# Minibinder variants against an ABC transporter permease

The target was an ABC transporter permease.

Target sequence: MYVSYIPQIIDNLNGFKSNPTQPLAAAINCSLWVGYGLLQEKKDWPIAIANSPGVFFGLIAFFTAL

Starting binder: SLMKEIVGYAFYDSPSPLIAATDALQIIDPAMIFVTPLAKKLKSEAKSEKAKKEAEKFEKKELKELRALRSELQVKQAEAQPAEAAAHHQ

Here is the predicted structure of the unmutated complex.
Amino acid sequence: MYVSYIPQIIDNLNGFKSNPTQPLAAAINCSLWVGYGLLQEKKDWPIAIANSPGVFFGLIAFFTAL
Amino acid sequence: SLMKEIVGYAFYDSPSPLIAATDALQIIDPAMIFVTPLAKKLKSEAKSEKAKKEAEKFEKKELKELRALRSELQVKQAEAQPAEAAAHHQ
């Protein structure tokens, strides 16, 4: 569940910056799975939907950690 | 290659070799899985034999580079683990 990034994002916004490489890796991982699902001849909506929140939360955690 | 650049970007500012290798390995497996359907789509949309050949070369090149990078990162991860374990006085 990607909601575990919420405390990390809050800490980042309060100035307690975390390591940005882990959330970036998660966002890229999830983006690749979304792309994989959408490239299928019959789109794999379950894999795309399950991984879409990871792209969103991963990017937010990444940018707030900068 | 495109996939290699994506993996390299993910651990640009990593705080340790173990964390960098672990993060990069997390990306490599889905990257290798993604290359095949991308290449298949490029081949199906190719308007010439040259474009089909380039899509096949892209698939082979990316998979070869990703397999090599995965092996390199697995070695780096294994090398970092003994140093971390020694710090924990195992």

Every structure and outcome here came from computational prediction, not from experiment.

## 1. Phenylalanine in place of Ile27

Phenylalanine in place of the binder's Ile27 was flagged for a predicted loss of affinity against the starting design, which remained the reference. Ile27, in helix 2, had rested against the target's Ala25 and Ile28. The mutant could not be placed reliably on the target, so there were no new contacts to inspect. The ring was probably too bulky for that space.

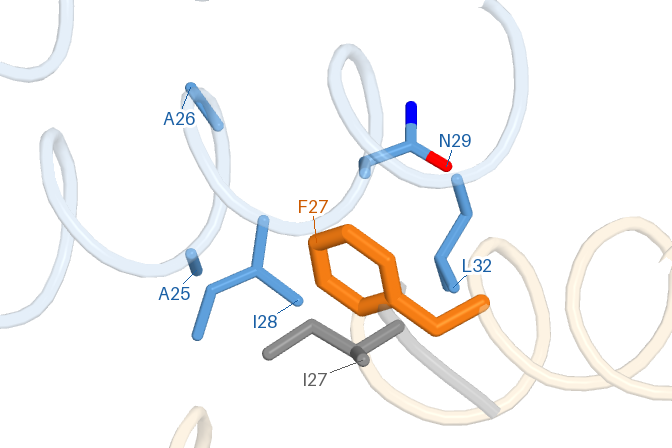
Phenylalanine (orange) in place of Ile27 (gray), with target residues including Ala25, Ile28 and Asn29 in blue. The close-ups each come from a single predicted structure, whose polar contacts are dashed; a bond that most other predictions lack is treated as absent in the text.

## 2. Tyrosine in place of Phe34

For tyrosine in place of Phe34, the affinity prediction was a decline from the reference, and the edit was dropped. In the binder's helix 2, Phe34 had covered the target's Leu32, Gly35 and Leu39, while the mutant had no dependable pose. Glycine can leave a hollow between larger nonpolar side chains, and this one may have lacked room or a partner for tyrosine's hydroxyl.

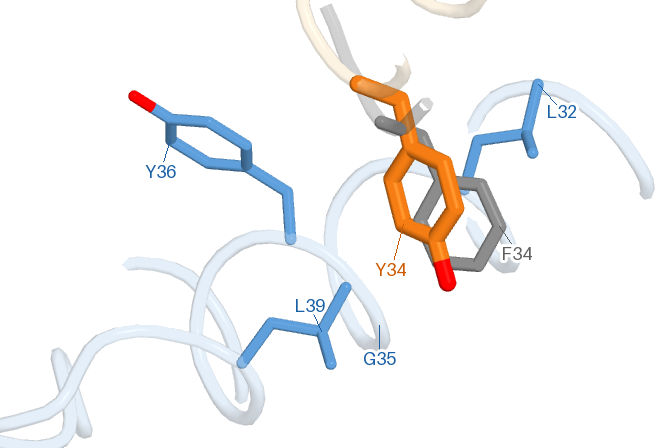
Tyrosine in place of Phe34, with the target's Leu32, Gly35, Tyr36 and Leu39.

## 3. Phenylalanine in place of Ala31

Introduced into the reference, phenylalanine in place of Ala31 produced no net change in predicted binding and was not kept. The helix 2 alanine had only grazed the target's Leu32, whereas the ring packed against it. The binder's Tyr9 and Asp23 also gained packing on the target's Leu24 and Thr21, respectively. The contacts did not explain why these additions brought no benefit.

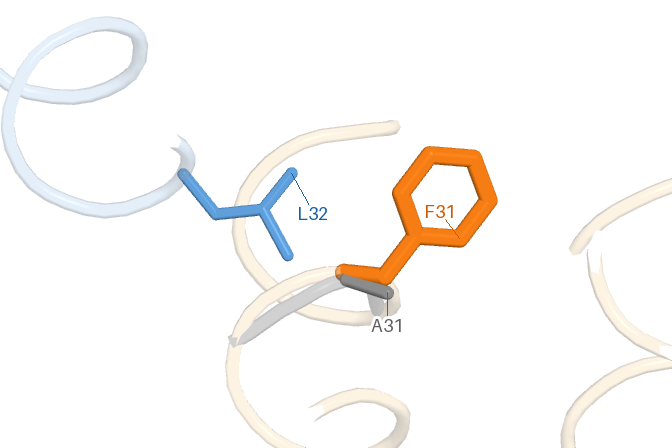
Phenylalanine in place of Ala31, beside the target's Leu32.

## 4. Glutamine in place of Pro15, alanine in place of Pro37

Glutamine in place of Pro15 with alanine in place of Pro37 was flagged for a predicted affinity gain, and this mutant became the reference. In the binder's loop, Pro15 had leaned on the target's Asn19, but glutamine found no lasting partner. In helix 2, Ala37 met the target's Tyr36 as proline had.

Elsewhere, the binder's Phe11 reached the target's Leu24, and its Asp23 added packing on the target's Thr21 and a hydrogen bond to the target backbone at Gln22. The binder's Gln26 lost its backbone hydrogen bond to the target's Asn29. Alanine may have steadied the helix by supplying the backbone NH that proline lacks, though the edits were not tested separately here.

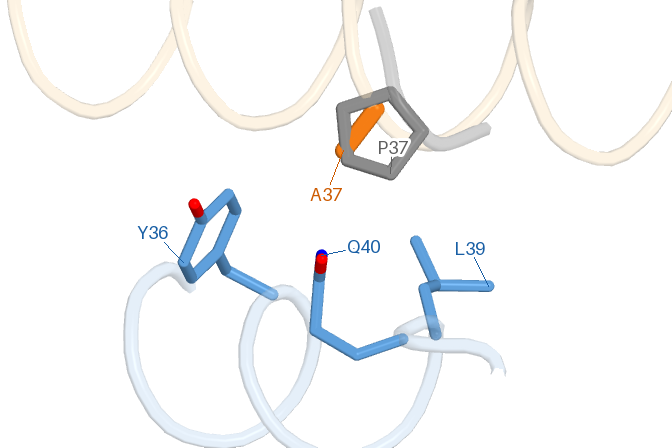
Alanine in place of Pro37, with the target's Tyr36, Leu39 and Gln40.

## 5. Histidine in place of Phe11, tyrosine in place of Ala20

With histidine in place of Phe11 and tyrosine in place of Ala20, computed affinity stayed about level with the reference, so neither was adopted. Phe11 in helix 1 had lain across the target's Thr21, Leu24 and Ala25, and Ala20 in helix 2 had brushed Thr21. Neither replacement held a consistent contact. The binder's Ile6 and Tyr9 picked up the target's Ile28 and Leu24, respectively, perhaps compensating.

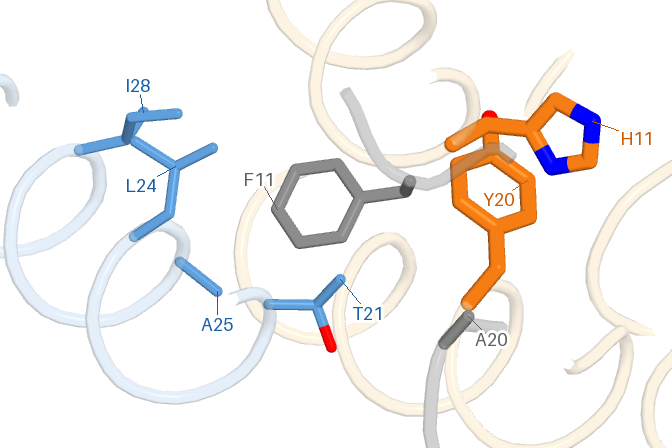
Histidine in place of Phe11 and tyrosine in place of Ala20, with the target's Thr21, Leu24, Ala25 and Ile28.

## 6. Leucine in place of Ile33, isoleucine in place of Phe34

Putting leucine in place of Ile33 and isoleucine in place of Phe34 produced a large loss in predicted binding, and the reference stood. Along helix 2, Ile33 had met the target's Trp33 and Tyr36, and Phe34 its Leu32, Gly35 and Leu39. No trustworthy pose emerged for the mutant. Both replacements were hydrophobic, which suggested that shape mattered at one or both sites.

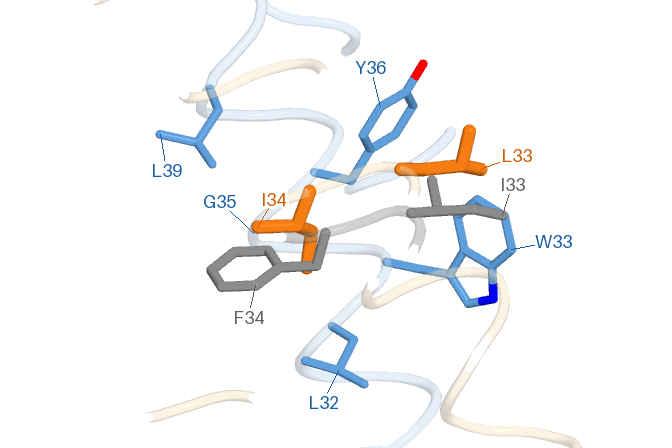
Leucine in place of Ile33 and isoleucine in place of Phe34, with the target's Leu32, Trp33, Gly35, Tyr36 and Leu39.

## 7. Histidine in place of Ile19, valine in place of Ile27

Histidine in place of Ile19 with valine in place of Ile27 came out roughly neutral for predicted affinity, leaving the reference unchanged. Both sat in helix 2. His19, like isoleucine, only skimmed the target's Asn19 and Thr21, while Val27 preserved the packing on the target's Ala25, Ile28 and Asn29. A compact, branched side chain apparently sufficed at position 27.

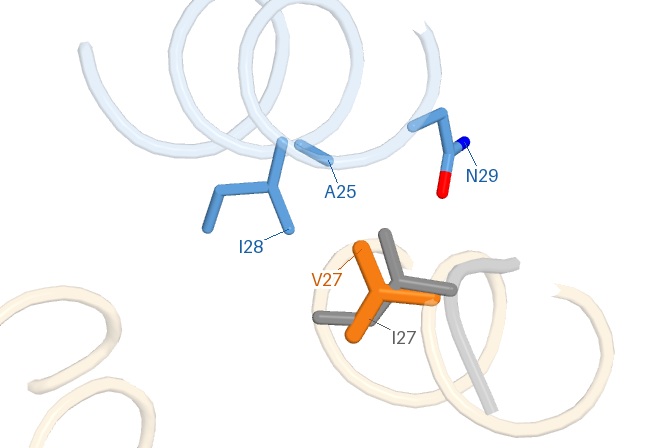
Valine in place of Ile27, with the target's Ala25, Ile28 and Asn29.

## 8. Methionine in place of Pro30

The affinity prediction for methionine in place of Pro30 was a steep decline from the reference, and the edit was discarded. Pro30 had nestled against the target's Leu32 and Trp33, whereas the mutant's placement was uncertain. Although proline is usually awkward in a helix, its compact ring may have suited the tryptophan surface better than a long, flexible chain.

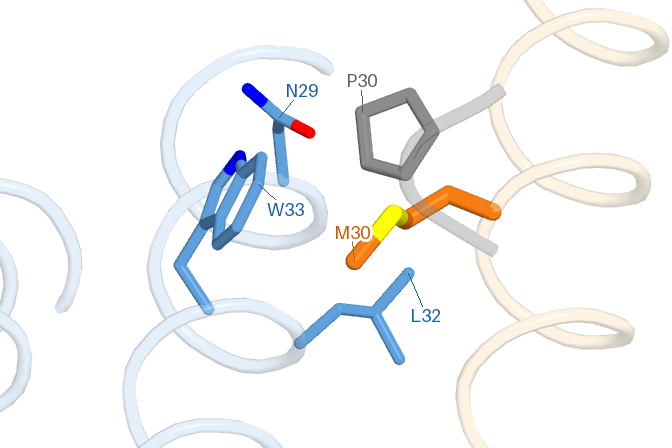
Methionine in place of Pro30, with the target's Asn29, Leu32 and Trp33.

## 9. Isoleucine in place of Ala10, alanine in place of Ser14

Introduced together, isoleucine in place of Ala10 and alanine in place of Ser14 produced a large gain in predicted binding, giving a new reference. Ala10 in helix 1 had scarcely reached the target's Thr21 and Leu24, and Ser14 in the loop had only grazed Thr21. Both replacements packed against that threonine, plausibly giving its methyl group better nonpolar cover.

The binder's Ile6 also engaged the target's Ile28, and its Tyr9 the target's Leu24 and Phe62, while its Phe11 let go of the target's Thr21, Leu24 and Ala25. Neither edit could be credited alone.

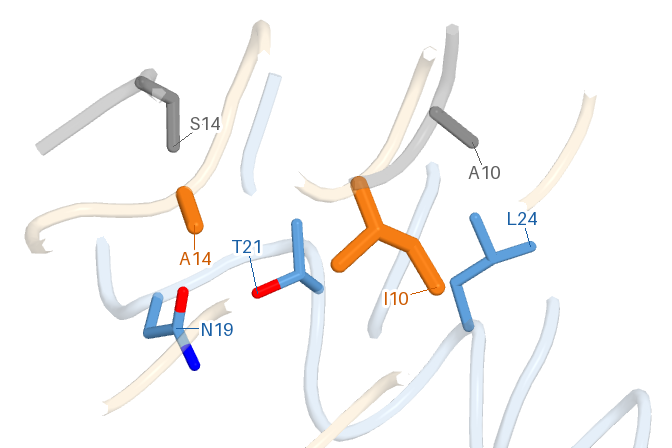
Isoleucine in place of Ala10 and alanine in place of Ser14, with the target's Asn19, Thr21 and Leu24.

## 10. Methionine in place of Ile33, arginine in place of Phe34

Methionine in place of Ile33 with arginine in place of Phe34 was flagged for a large predicted affinity loss, and neither was kept. The original pair had covered the target's Leu32, Trp33, Gly35, Tyr36 and Leu39, but the mutant gave no reliable complex. Placing a charge on that nonpolar stretch was probably costly, though methionine may also have contributed.

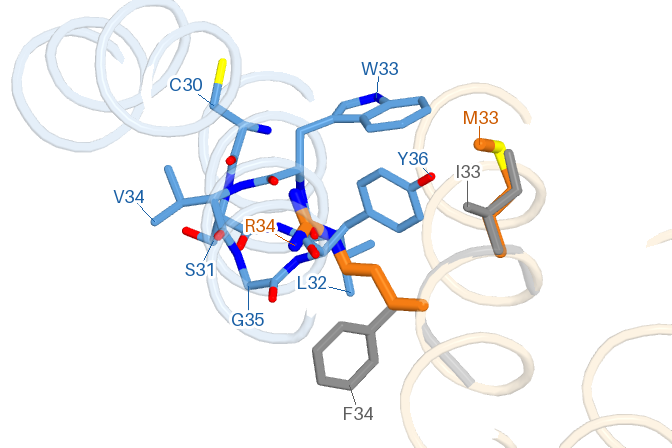
Methionine in place of Ile33 and arginine in place of Phe34, laid onto the earlier design's pose beside target residues Cys30 through Tyr36.

## 11. Leucine in place of Asp13

For leucine in place of Asp13, computed affinity fell far below that of the reference, which was retained. Asp13 in helix 1 had made only glancing contact with the target's Pro20, Thr21 and Leu66, and leucine held no stable contact. The binder's Ile10 and Ala14 came off the target's Thr21, and its Tyr9 traded the target's Phe62 for Ile28. The aspartate may therefore have helped position its neighbours.

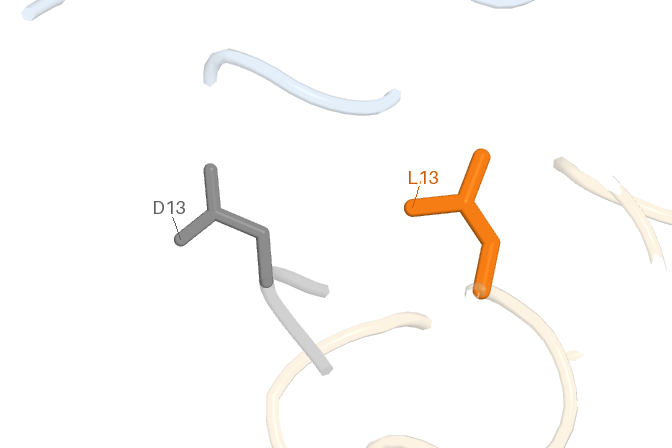
Leucine in place of Asp13, with the old binder laid onto the new pose and no target residue near enough to draw.

## 12. Proline in place of Gln15

Introduced into the reference, proline in place of Gln15 produced a gain in predicted binding and was carried forward. By this stage the loop glutamine packed against the target's Asn19, and proline did the same, so the benefit may have come from a stiffer loop. This also hinted that Ala37 had driven the gain in mutant 4, although the surrounding sequence had since changed.

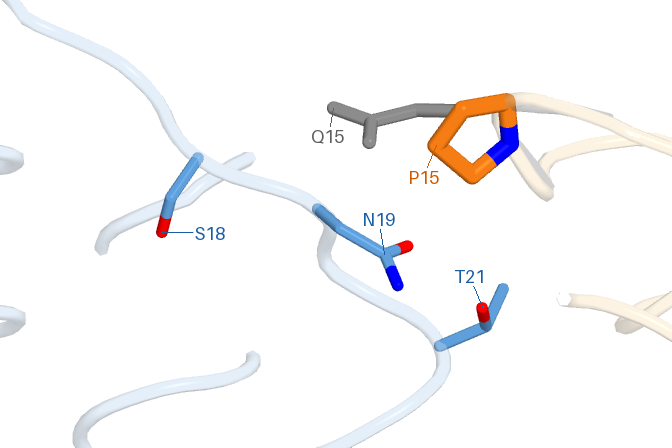
Proline in place of Gln15, with the target's Ser18, Asn19 and Thr21.

## 13. Asparagine in place of Gln26

Asparagine in place of Gln26 registered as a predicted affinity gain, and the mutant became the reference. Either residue at this helix 2 position made a backbone hydrogen bond to the target's Asn29. The shorter amide may have fitted more easily between the helices, but the contacts themselves did not explain the difference.

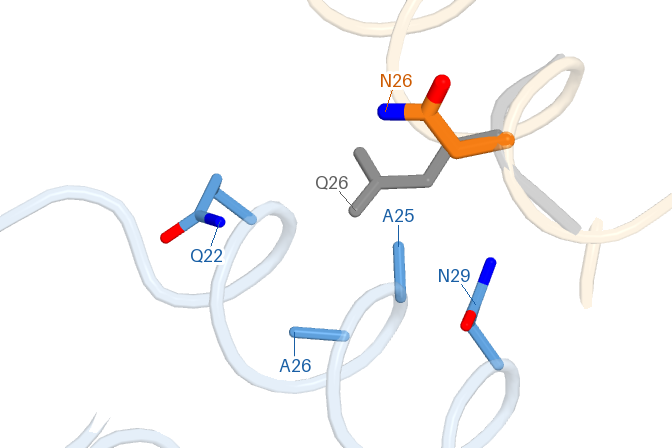
Asparagine in place of Gln26, with the target's Gln22, Ala25, Ala26 and Asn29.

## 14. Leucine in place of Lys41

The prediction for leucine in place of Lys41 was a sharp drop in affinity from the reference, so lysine stayed. From helix 2, Lys41 had lain against the target's Leu39, which the replacement hardly reached. Lysine's long hydrocarbon stem may have spanned a gap that the shorter, branched leucine could not, though losing the charge could also have mattered.

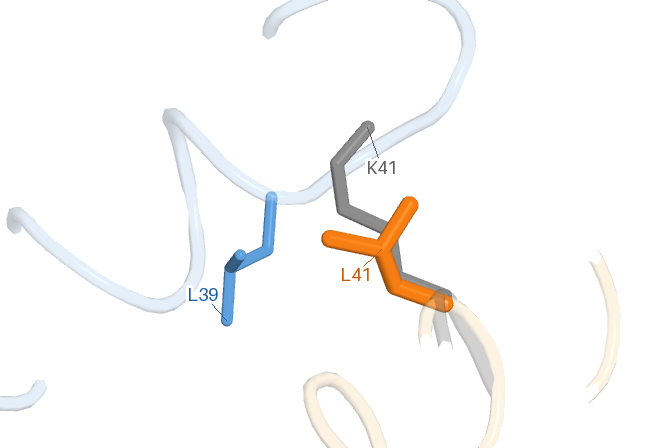
Leucine in place of Lys41, beside the target's Leu39.

## 15. Serine in place of Asp23

Putting serine in place of Asp23 produced a large loss in modelled binding, and the reference was kept. Asp23 in helix 2 had packed against the target's Thr21 and Gln22, hydrogen bonding to the former and to the backbone of the latter. Serine merely brushed those residues and the target's Ala25, probably being too short to make the same bonds. The target's Thr21 gained hydrogen bonds with the binder's Asp13 and the backbone of its Ala14, plus packing from its Ile19, but these did not make up the loss.

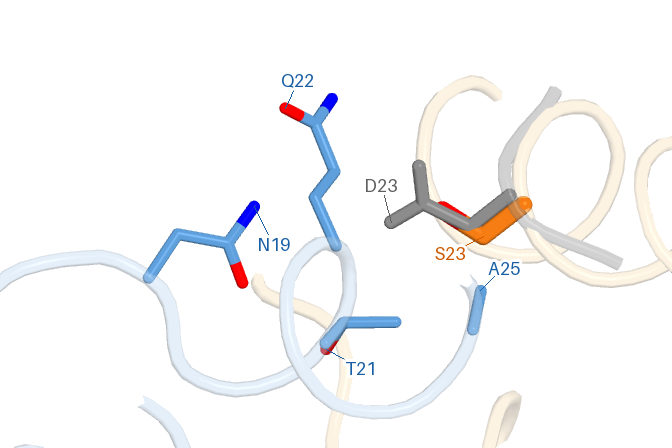
Serine in place of Asp23, with the target's Asn19, Thr21, Gln22 and Ala25.

## 16. Histidine in place of Pro15, tryptophan in place of Phe34

Histidine in place of Pro15 with tryptophan in place of Phe34 was flagged for a large predicted affinity loss, and both were dropped. Pro15 had rested on the target's Asn19, and Phe34 on its Leu32, Gly35 and Leu39. The mutant could not be positioned with confidence. A looser loop, an oversized ring or both could have been responsible.

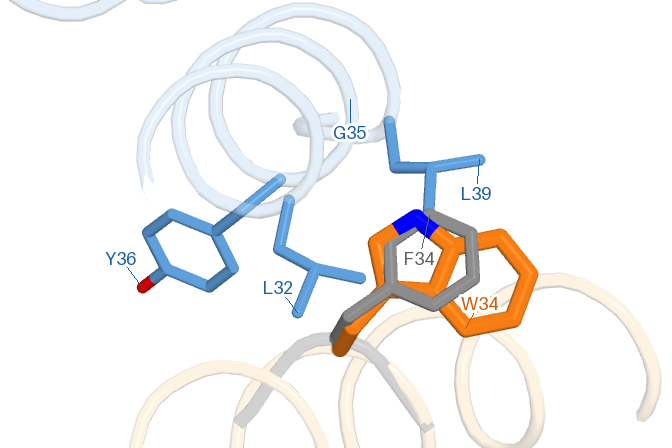
Tryptophan in place of Phe34, with the target's Leu32, Gly35, Tyr36 and Leu39.

## The best design and what the predictions favored

Mutant 13 was the best overall, far ahead of the start in predicted binding. It carried isoleucine in place of Ala10, alanine in place of Ser14, asparagine in place of Gln26 and alanine in place of Pro37.

Final binder: SLMKEIVGYIFYDAPSPLIAATDALNIIDPAMIFVTALAKKLKSEAKSEKAKKEAEKFEKKELKELRALRSELQVKQAEAQPAEAAAHHQ

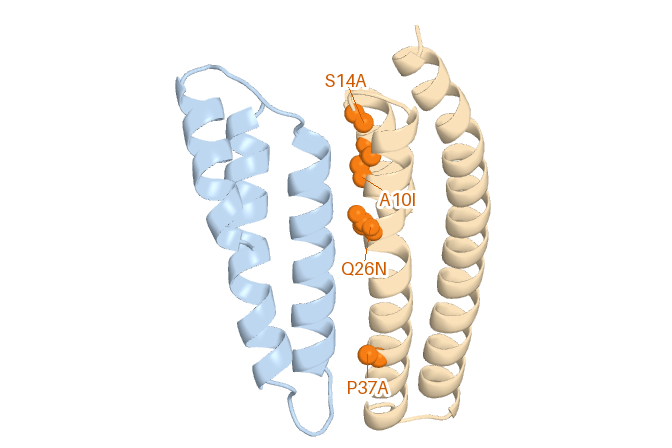
The final complex, with the target in pale blue, the binder in pale orange and side chains that differ from the start as orange spheres.

Around the target's Asn19, Thr21 and Gln22, the predictions favored a binder with a hydrogen-bonding aspartate at 23, proline at 15 and the nonpolar pair Ile10 and Ala14. Aspartate at 13 mattered despite its faint contacts. The binder's Ile6 and Tyr9 added packing on the target's Ile28, Leu24 and Phe62, though neither was varied.

Along the target helix from Ala25 to Leu39, they favored close-fitting binder side chains: asparagine at 26, isoleucine or valine at 27, proline at 30, phenylalanine at 34 and a long lysine at 41. The binder's Ile33, Ala37 and Leu38 completed that face, but none was tested alone.

The edits to avoid, according to the predictions, were a bulky ring at binder position 27, methionine at 30, serine at 23 and leucine at 13 or 41. Every mutant that replaced Phe34 also fared worse, although only tyrosine was tried by itself. Overall, the modelled target appeared to reward matching shape and well-placed hydrogen bonds more than added hydrophobic bulk.